# Mutating an antibody Fv against a DUF503 protein

The target is a DUF503 domain-containing protein from Chloroflexota: MIVRVSKITLILPSRSLKEKRGILKSVIDRISNRFRVSIAEVEGNDMPDIGVLGLAVVSTKSRHAESVLNKSIMFLENSRPDVEVSSIQSETVSGF

The starting Fv, numbered sequentially along each chain (H: marks heavy, L: light, and target residues have no prefix): VH: EVQLVESGGGLVQPKGSLKLSCAASGFDFDEHYMNWVRQAPGKGLEWVARILISFDNYVTYYADSVKDRFTISRDDSQSMLYLQMNNLKTEDTAMYYCVRTPKDYWGQGTSVTVSS VL: DIQMTQSPASLSASVGETVTITCRASGNIGTNLAWFQQKQGKSPQLLVYNVKKLADGVPSRFSGSGSGTQYSLKINSLQPEDFGSYYCQHNGRDSLTFGGGTKLEIK

Backbone model:
Amino acid sequence: MIVRVSKITLILPSRSLKEKRGILKSVIDRISNRFRVSIAEVEGNDMPDIGVLGLAVVSTKSRHAESVLNKSIMFLENSRPDVEVSSIQSETVSGF
Amino acid sequence: EVQLVESGGGLVQPKGSLKLSCAASGFDFDEHYMNWVRQAPGKGLEWVARILISFDNYVTYYADSVKDRFTISRDDSQSMLYLQMNNLKTEDTAMYYCVRTPKDYWGQGTSVTVSS
Amino acid sequence: DIQMTQSPASLSASVGETVTITCRASGNIGTNLAWFQQKQGKSPQLLVYNVKKLADGVPSRFSGSGSGTQYSLKINSLQPEDFGSYYCQHNGRDSLTFGGGTKLEIK
């Protein structure tokens, strides 16, 4: 069993924390509607234009988990052109 | 390779109608917002219309200059984008481009001439 | 609602020179700014996206910069193939907005 995790930092067009919550909810909902991934906001902050999401996929194959996460991030970029993915940190956890 | 191929342009009289088509291939069409952008002879680029994706219920947006005259639509199963243009005016004369966003890709364009 | 003011409208330069084209947004657009090159008779081609990221195949003599409302495209050591028109673009949620364009001509 392997788990691939990604933490992504987003630059958002939001100008208030209320607007940021709405954008992040929309991003989470559209990804989880299309892909079998666990996704949530994993770090809070007081910056209205910065969001941090975590994604996770459980699989038997590292290449499959990586593909699903990459496709999820690509879908975010394609379907929310007003949002930039500024950094991606990823790790595979194995041995379970 | 990404491809966008526009068609349906031509010569039309004022108050006439045309329907433009754009055949897309080489990318996941149903994941992208799609646009029409036009360029009048010797002029700059003017955004015309946008259509969102299925998740957004295919919401559409239009430039003020074409609102209520033009209708953008898409068929994700065939990877096609359309622009129905009604009540055409001479100022609609332009090259019309099908445009994918983001990481933008532009078709070669189809020419529309509105003249008496 | 965002408007893009691009300057200069035209620019005359020689091969080997360095030029800068600027674009000012009517409000903060963050990183949602791109640059396009259009050669006469051709469709626009993406040069730079997200302010400073070069599109595939674009030479490193092109560079983008800026933040907030002020953005620039710099072309170092102009080559003959660089002459043409340049446009900035904001990719908003609802629409695309283009600058008025800059025609770069050989001196």

All structures and binding changes here are computed predictions, unconfirmed by measurement.

## Step 1: L:R93Y

Problem: L:R93 sits near the target's like-charged R80. Would tyrosine be a predicted upgrade for binding?

Solution: Yes, an upgrade, and it becomes the current lead. L:Y93 rests against R80 and D82, probably replacing repulsion with useful packing.

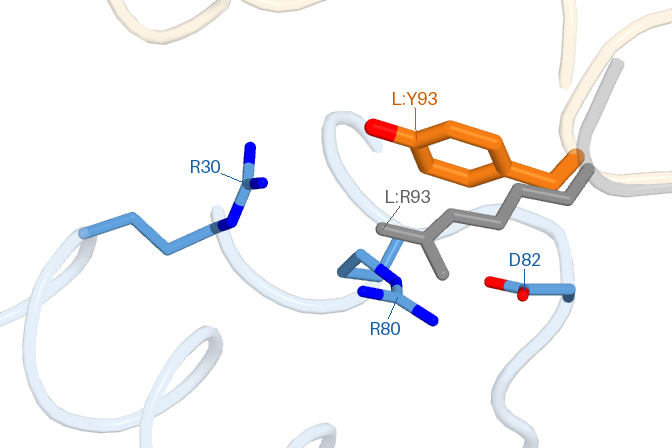
L:R93Y near R30, R80 and D82, with the old side chain gray, the new one orange and target residues blue. In every panel, a dashed line is a polar contact in that particular model; the description keeps to bonds found in a majority of the models.

## Step 2: H:D30K/H:I53V/L:N32S

Problem: H:D30 salt-bridges R34, H:I53 touches F75 and S79, and L:N32 hydrogen-bonds to the D82 backbone. Where does this variant stand in predicted binding?

Solution: Far behind the current lead, with no reliable placement on the target. Lysine may repel R34 and the shorter side chains may leave gaps, but these effects cannot be separated.

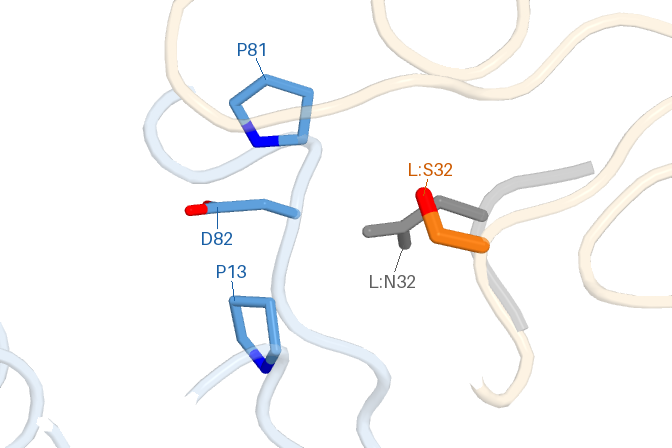
L:N32S beside P13, P81 and D82.

## Step 3: H:T101D

Problem: H:T101 lies against P81. How would aspartate change modelled engagement?

Solution: It weakens engagement greatly. H:D101 still touches P81, but L:N32 loses its backbone bond to D82. A charge is probably costly beside proline's nonpolar ring.

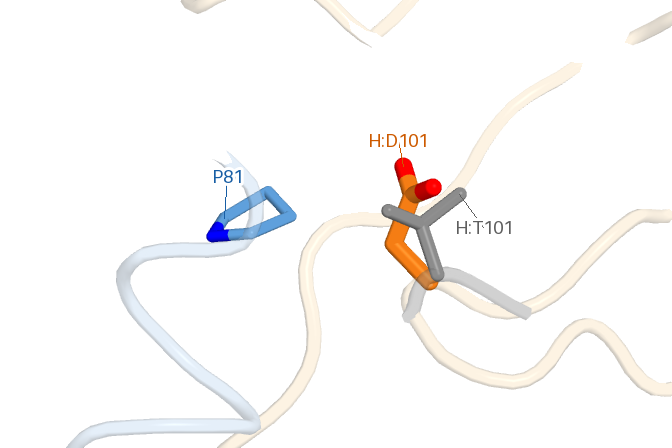
H:T101D beside P81.

## Step 4: H:H32N/L:N32H/L:Y93D

Problem: H:H32 hydrogen-bonds to N78, L:N32 to the D82 backbone, and L:Y93 touches R80 and D82. Is this variant expected to bind better or worse?

Solution: Far worse, and its position is uncertain. Both hydrogen bonds may depend on exact side-chain shape, and aspartate could repel D82.

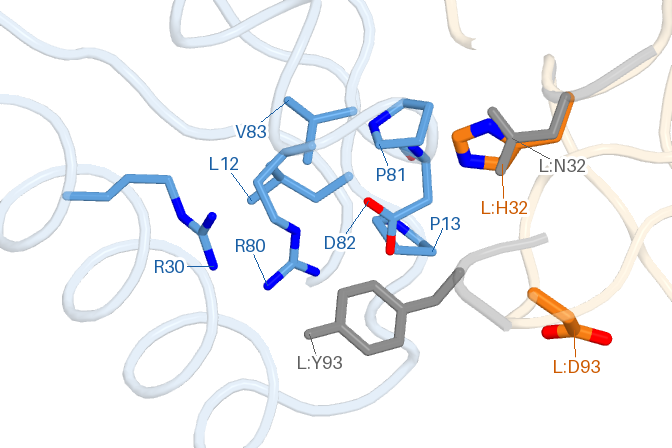
L:N32H/L:Y93D overlaid on the lead's pose, near R80, P81 and D82.

## Step 5: H:Y33W/H:F55Y/L:Y93K

Problem: H:Y33 bonds to the S79 backbone and touches P81, H:F55 covers D29, R30 and N33, and L:Y93 meets R80 and D82. Would these swaps make predicted binding worse or better?

Solution: Much worse. The binder shifts: H:W33 keeps the bond and P81, H:Y55 retains only R30, L:K93 has no lasting partner, and H:I53 leaves F75. No single mutation can be blamed from this step.

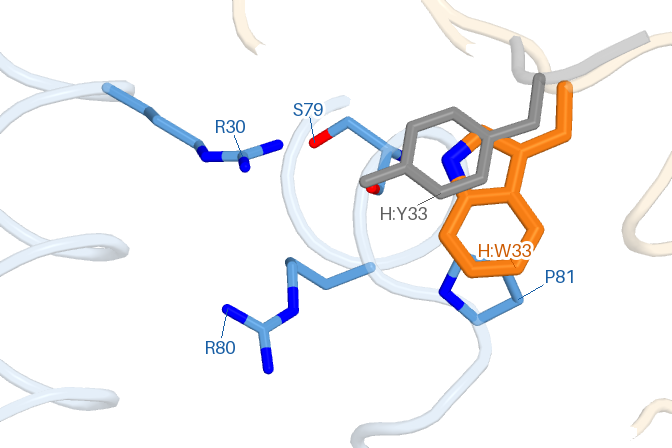
H:Y33W near S79, R80 and P81.

## Step 6: H:F55V

Problem: H:F55 lies across the helix residues D29, R30 and N33. Would valine be a predicted upgrade?

Solution: No, a large downgrade, with no convincing complex. Valine is probably too small to cover this surface.

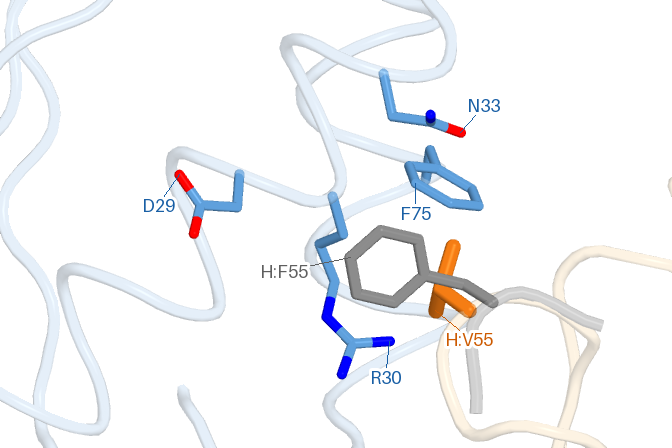
H:F55V overlaid on the lead's pose, near D29, R30 and N33.

## Step 7: H:I53L

Problem: H:I53 nestles against F75 and S79. Where does leucine stand in modelled binding?

Solution: Far behind the current lead, and its placement is unresolved. Leucine matches isoleucine in size but branches differently, so shape appears to matter here.

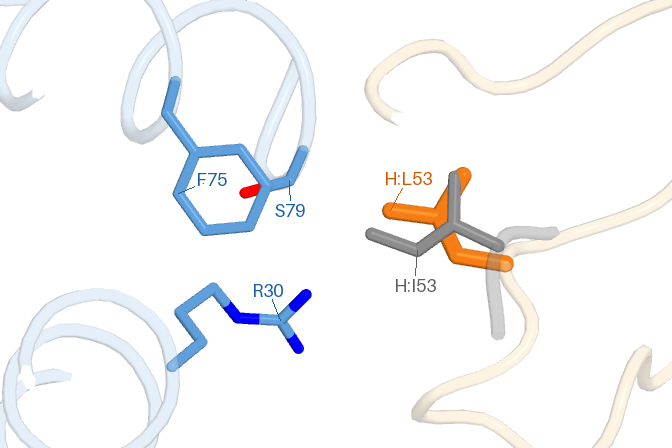
H:I53L overlaid on the lead's pose, near F75 and S79.

## Step 8: H:F55Y/L:N28Y/L:Y93H

Problem: H:F55 covers the helix around R30, L:N28 hydrogen-bonds to R15, and L:Y93 touches R80 and D82. How would these mutations change predicted engagement?

Solution: They weaken it sharply, leaving no dependable binding position. Any of them could be disturbing its contact.

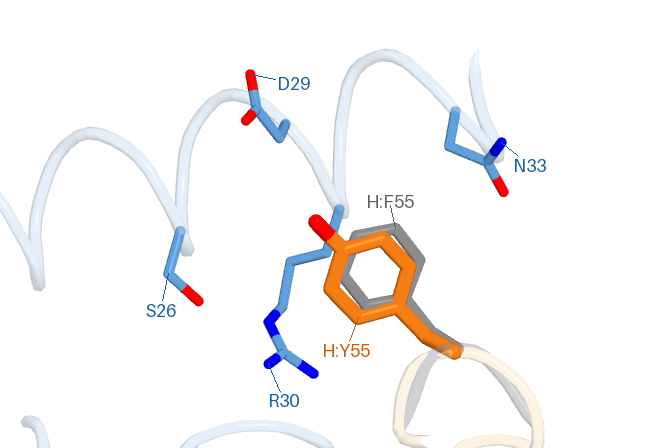
H:F55Y overlaid on the lead's pose, near D29, R30 and N33.

## Step 9: H:D30Q/L:N32P/L:Y93I

Problem: H:D30 pairs with R34, L:N32 bonds to the D82 backbone, and L:Y93 meets R80 and D82. Is this variant expected to bind better or worse?

Solution: Worse. H:Q30 finds no stable partner, L:P32 touches P81 and D82 without hydrogen bonding, and L:I93 only grazes P81. H:E31 also stops packing on R34 and F75. New contacts with M74 and N78 apparently fail to compensate.

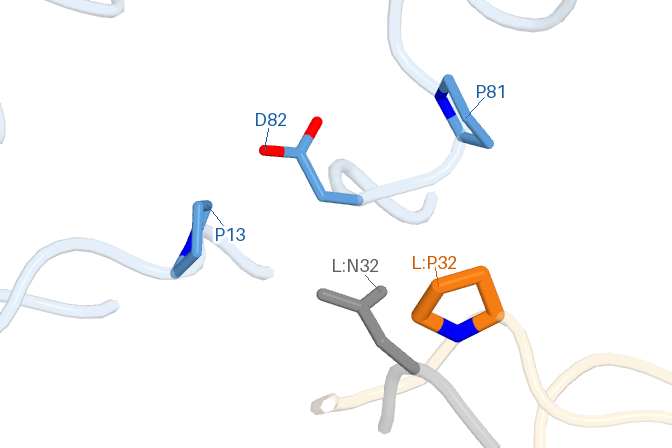
L:N32P beside P13, P81 and D82.

## Step 10: H:F55Y

Problem: H:F55 rests on D29, R30 and N33. Would tyrosine alone make predicted binding worse or better?

Solution: Much worse, with no trustworthy placement. The added hydroxyl may crowd the helix or be buried without a partner. This mutation could by itself account for steps 5 and 8.

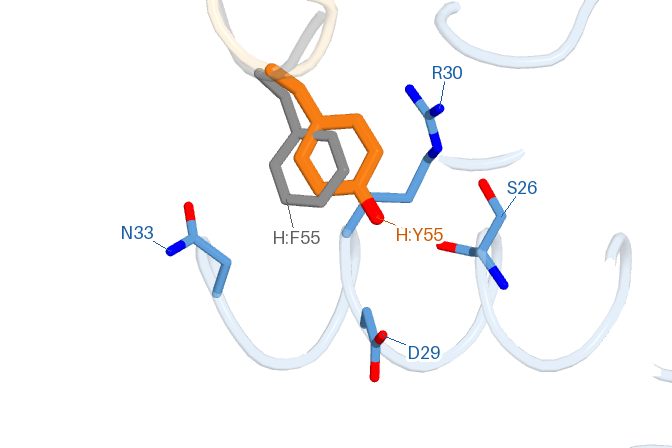
H:F55Y overlaid on the lead's pose, near S26, D29, R30 and N33.

## Step 11: L:I29E/L:G30K/L:Y93R

Problem: L:I29 and L:G30 just brush R15, while L:Y93 touches R80 and D82. Would these swaps be a predicted upgrade?

Solution: No, a downgrade. L:E29 makes no lasting contact, and although L:K30 reaches I11 and salt-bridges D49, L:T31 loses I11 and E84. L:R93 sits near R30 and R80, so repulsion probably contributes, in line with step 1.

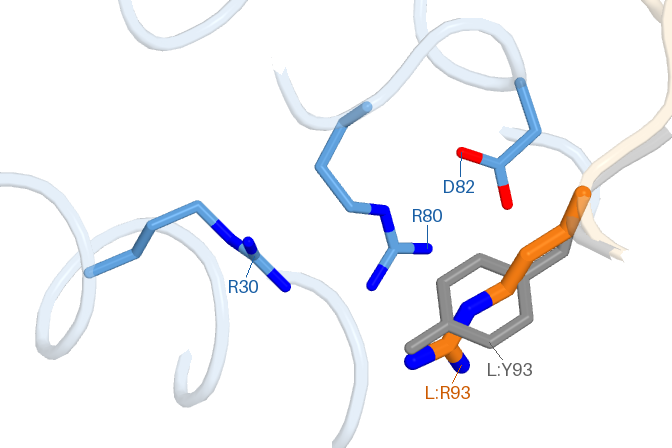
L:Y93R near R30, R80 and D82.

## Step 12: L:G30Y/L:N50L/L:N91F

Problem: L:G30 skims R15, L:N50 touches E84, and L:N91 hydrogen-bonds to the P81 backbone. Where does this variant stand in predicted binding?

Solution: Far behind the current lead, with no clear docking position. The added rings may crowd the interface, though no mutation is isolated.

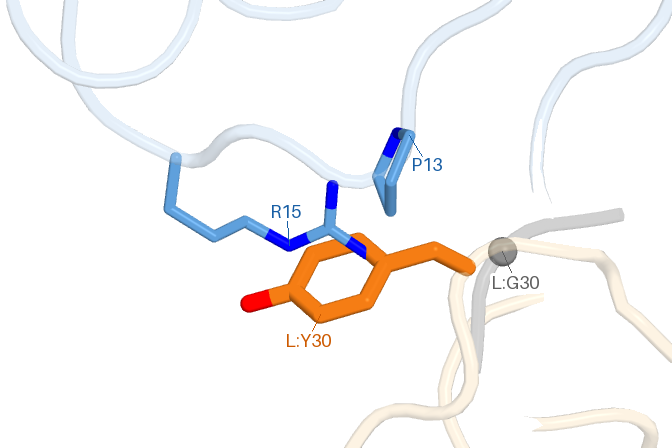
L:G30Y overlaid on the lead's pose, near P13 and R15.

## Step 13: L:N91V

Problem: L:N91 bonds to the backbone of P81. How would valine change modelled engagement?

Solution: It strengthens engagement and joins L:Y93 in the current lead. L:V91 trades the bond for packing against P81, whose ring plausibly suits a compact nonpolar neighbor.

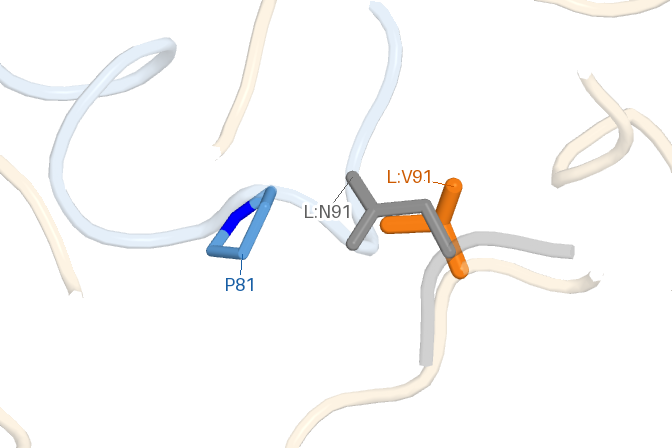
L:N91V beside P81.

## Step 14: H:S54E

Problem: H:S54 has no persistent target contact. Is glutamate expected to bind better or worse?

Solution: Neither; it is about the same, and serine stays. H:E54 finds no partner either, which likely explains the indifference.

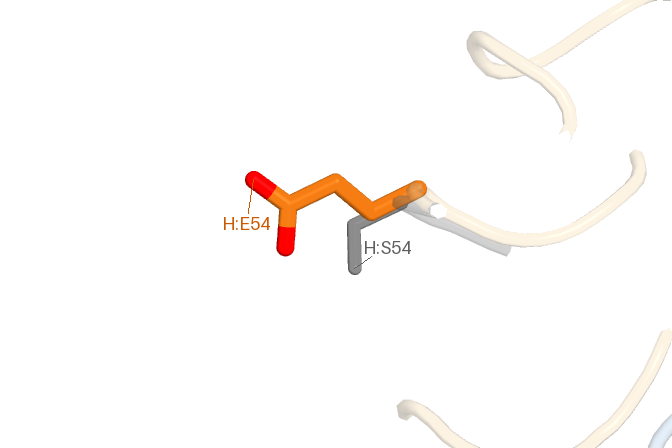
H:S54E, with no target residue close enough to draw.

## Step 15: H:D104P

Problem: H:D104, in CDR-H3, makes no regular contact with the target. Would proline make predicted binding worse or better?

Solution: Much worse, and the complex becomes uncertain. Contacts do not explain this; proline may reshape the loop in this sequence context.

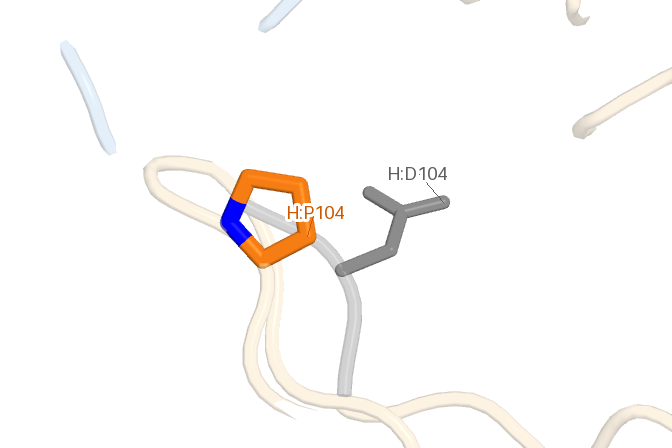
H:D104P, with no target residue close enough to draw.

## Step 16: H:Y33W/H:P102A/H:D104P

Problem: H:Y33 bonds to the S79 backbone and touches P81, H:P102 meets E77, N78 and P81, and H:D104 has no steady partner. Would these swaps be a predicted upgrade?

Solution: Yes, an upgrade, and all three enter the current lead. H:W33 keeps the bond and spreads across S79 to D82, H:A102 retains N78 and P81, and H:P104 still lacks a partner. L:V91 loses P81, L:Y93 loses D82, and L:N28 loses a backbone bond to R15.

The larger ring may add useful packing, and removing one proline may let CDR-H3 accept another. Credit belongs to the combination, since H:Y33W and H:D104P each appeared in earlier setbacks.

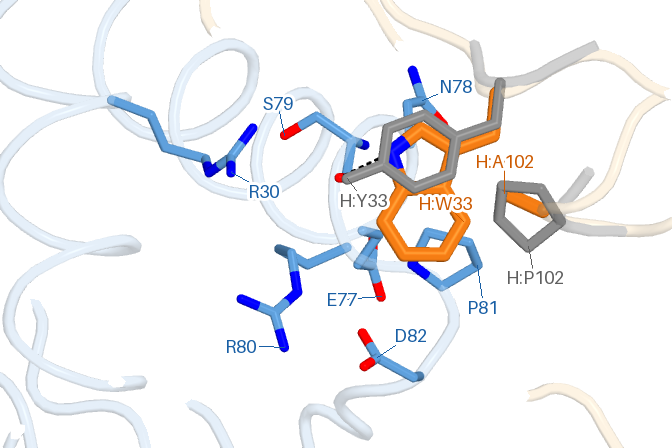
H:Y33W/H:P102A near N78, S79, R80, P81 and D82.

## Step 17: H:W33Y/H:I53S/L:N32R

Problem: H:W33 covers S79 to D82, H:I53 touches F75, and L:N32 bonds to the D82 backbone. Where does this variant stand in predicted binding?

Solution: Far behind the current lead. H:Y33 gives up R80 and D82, H:S53 loses F75, and L:R32 touches P13 and D82 without the bond. H:F55 moves from D29 toward R34 and F75, while H:E31 and H:H32 lose bonds to S79 and N78. The losses probably add up.

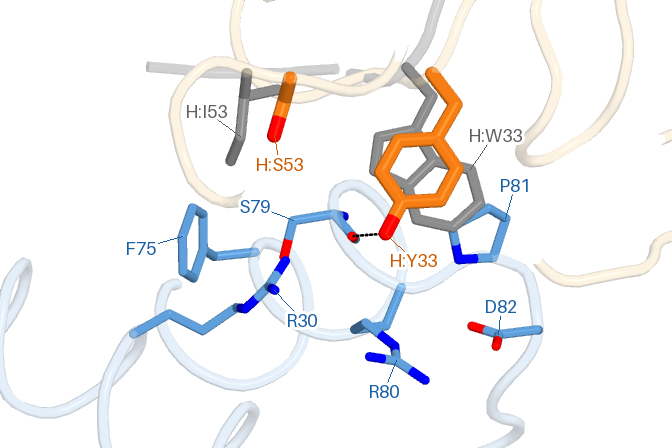
H:W33Y/H:I53S near F75, S79, R80, P81 and D82.

## What the target wants

The best design comes from step 16 and carries H:Y33W/H:P102A/H:D104P/L:N91V/L:R93Y. Its interface is confidently modelled, and it is predicted to bind far better than the start: VH: EVQLVESGGGLVQPKGSLKLSCAASGFDFDEHWMNWVRQAPGKGLEWVARILISFDNYVTYYADSVKDRFTISRDDSQSMLYLQMNNLKTEDTAMYYCVRTAKPYWGQGTSVTVSS VL: DIQMTQSPASLSASVGETVTITCRASGNIGTNLAWFQQKQGKSPQLLVYNVKKLADGVPSRFSGSGSGTQYSLKINSLQPEDFGSYYCQHVGYDSLTFGGGTKLEIK

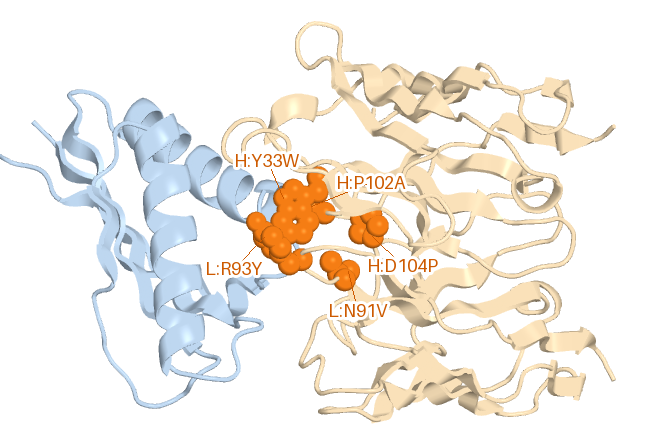
The final complex, with the target pale blue, the binder pale orange and side chains changed from the start as orange spheres.

Around the target's S79 to D82 stretch, the predictions favor uncharged packing: tyrosine at L:93, valine at L:91, threonine at H:101, and tryptophan at H:33 together with H:A102 and H:P104. On the helices they favor precise nonpolar shapes, with H:F55 across D29, R30 and N33, and H:I53 against F75.

The best model also keeps its polar anchors, though none was tested alone. H:D30 and H:E31 pair with R34, H:D56 with R30, and L:K53 with E84, while H:H32, L:N28 and L:N32 hydrogen-bond to N78, R15 and the D82 backbone, respectively.

The predictions argue against positive charge at L:93, negative charge at H:101, H:D104P without its accompanying mutations, and even conservative swaps at H:53 and H:55.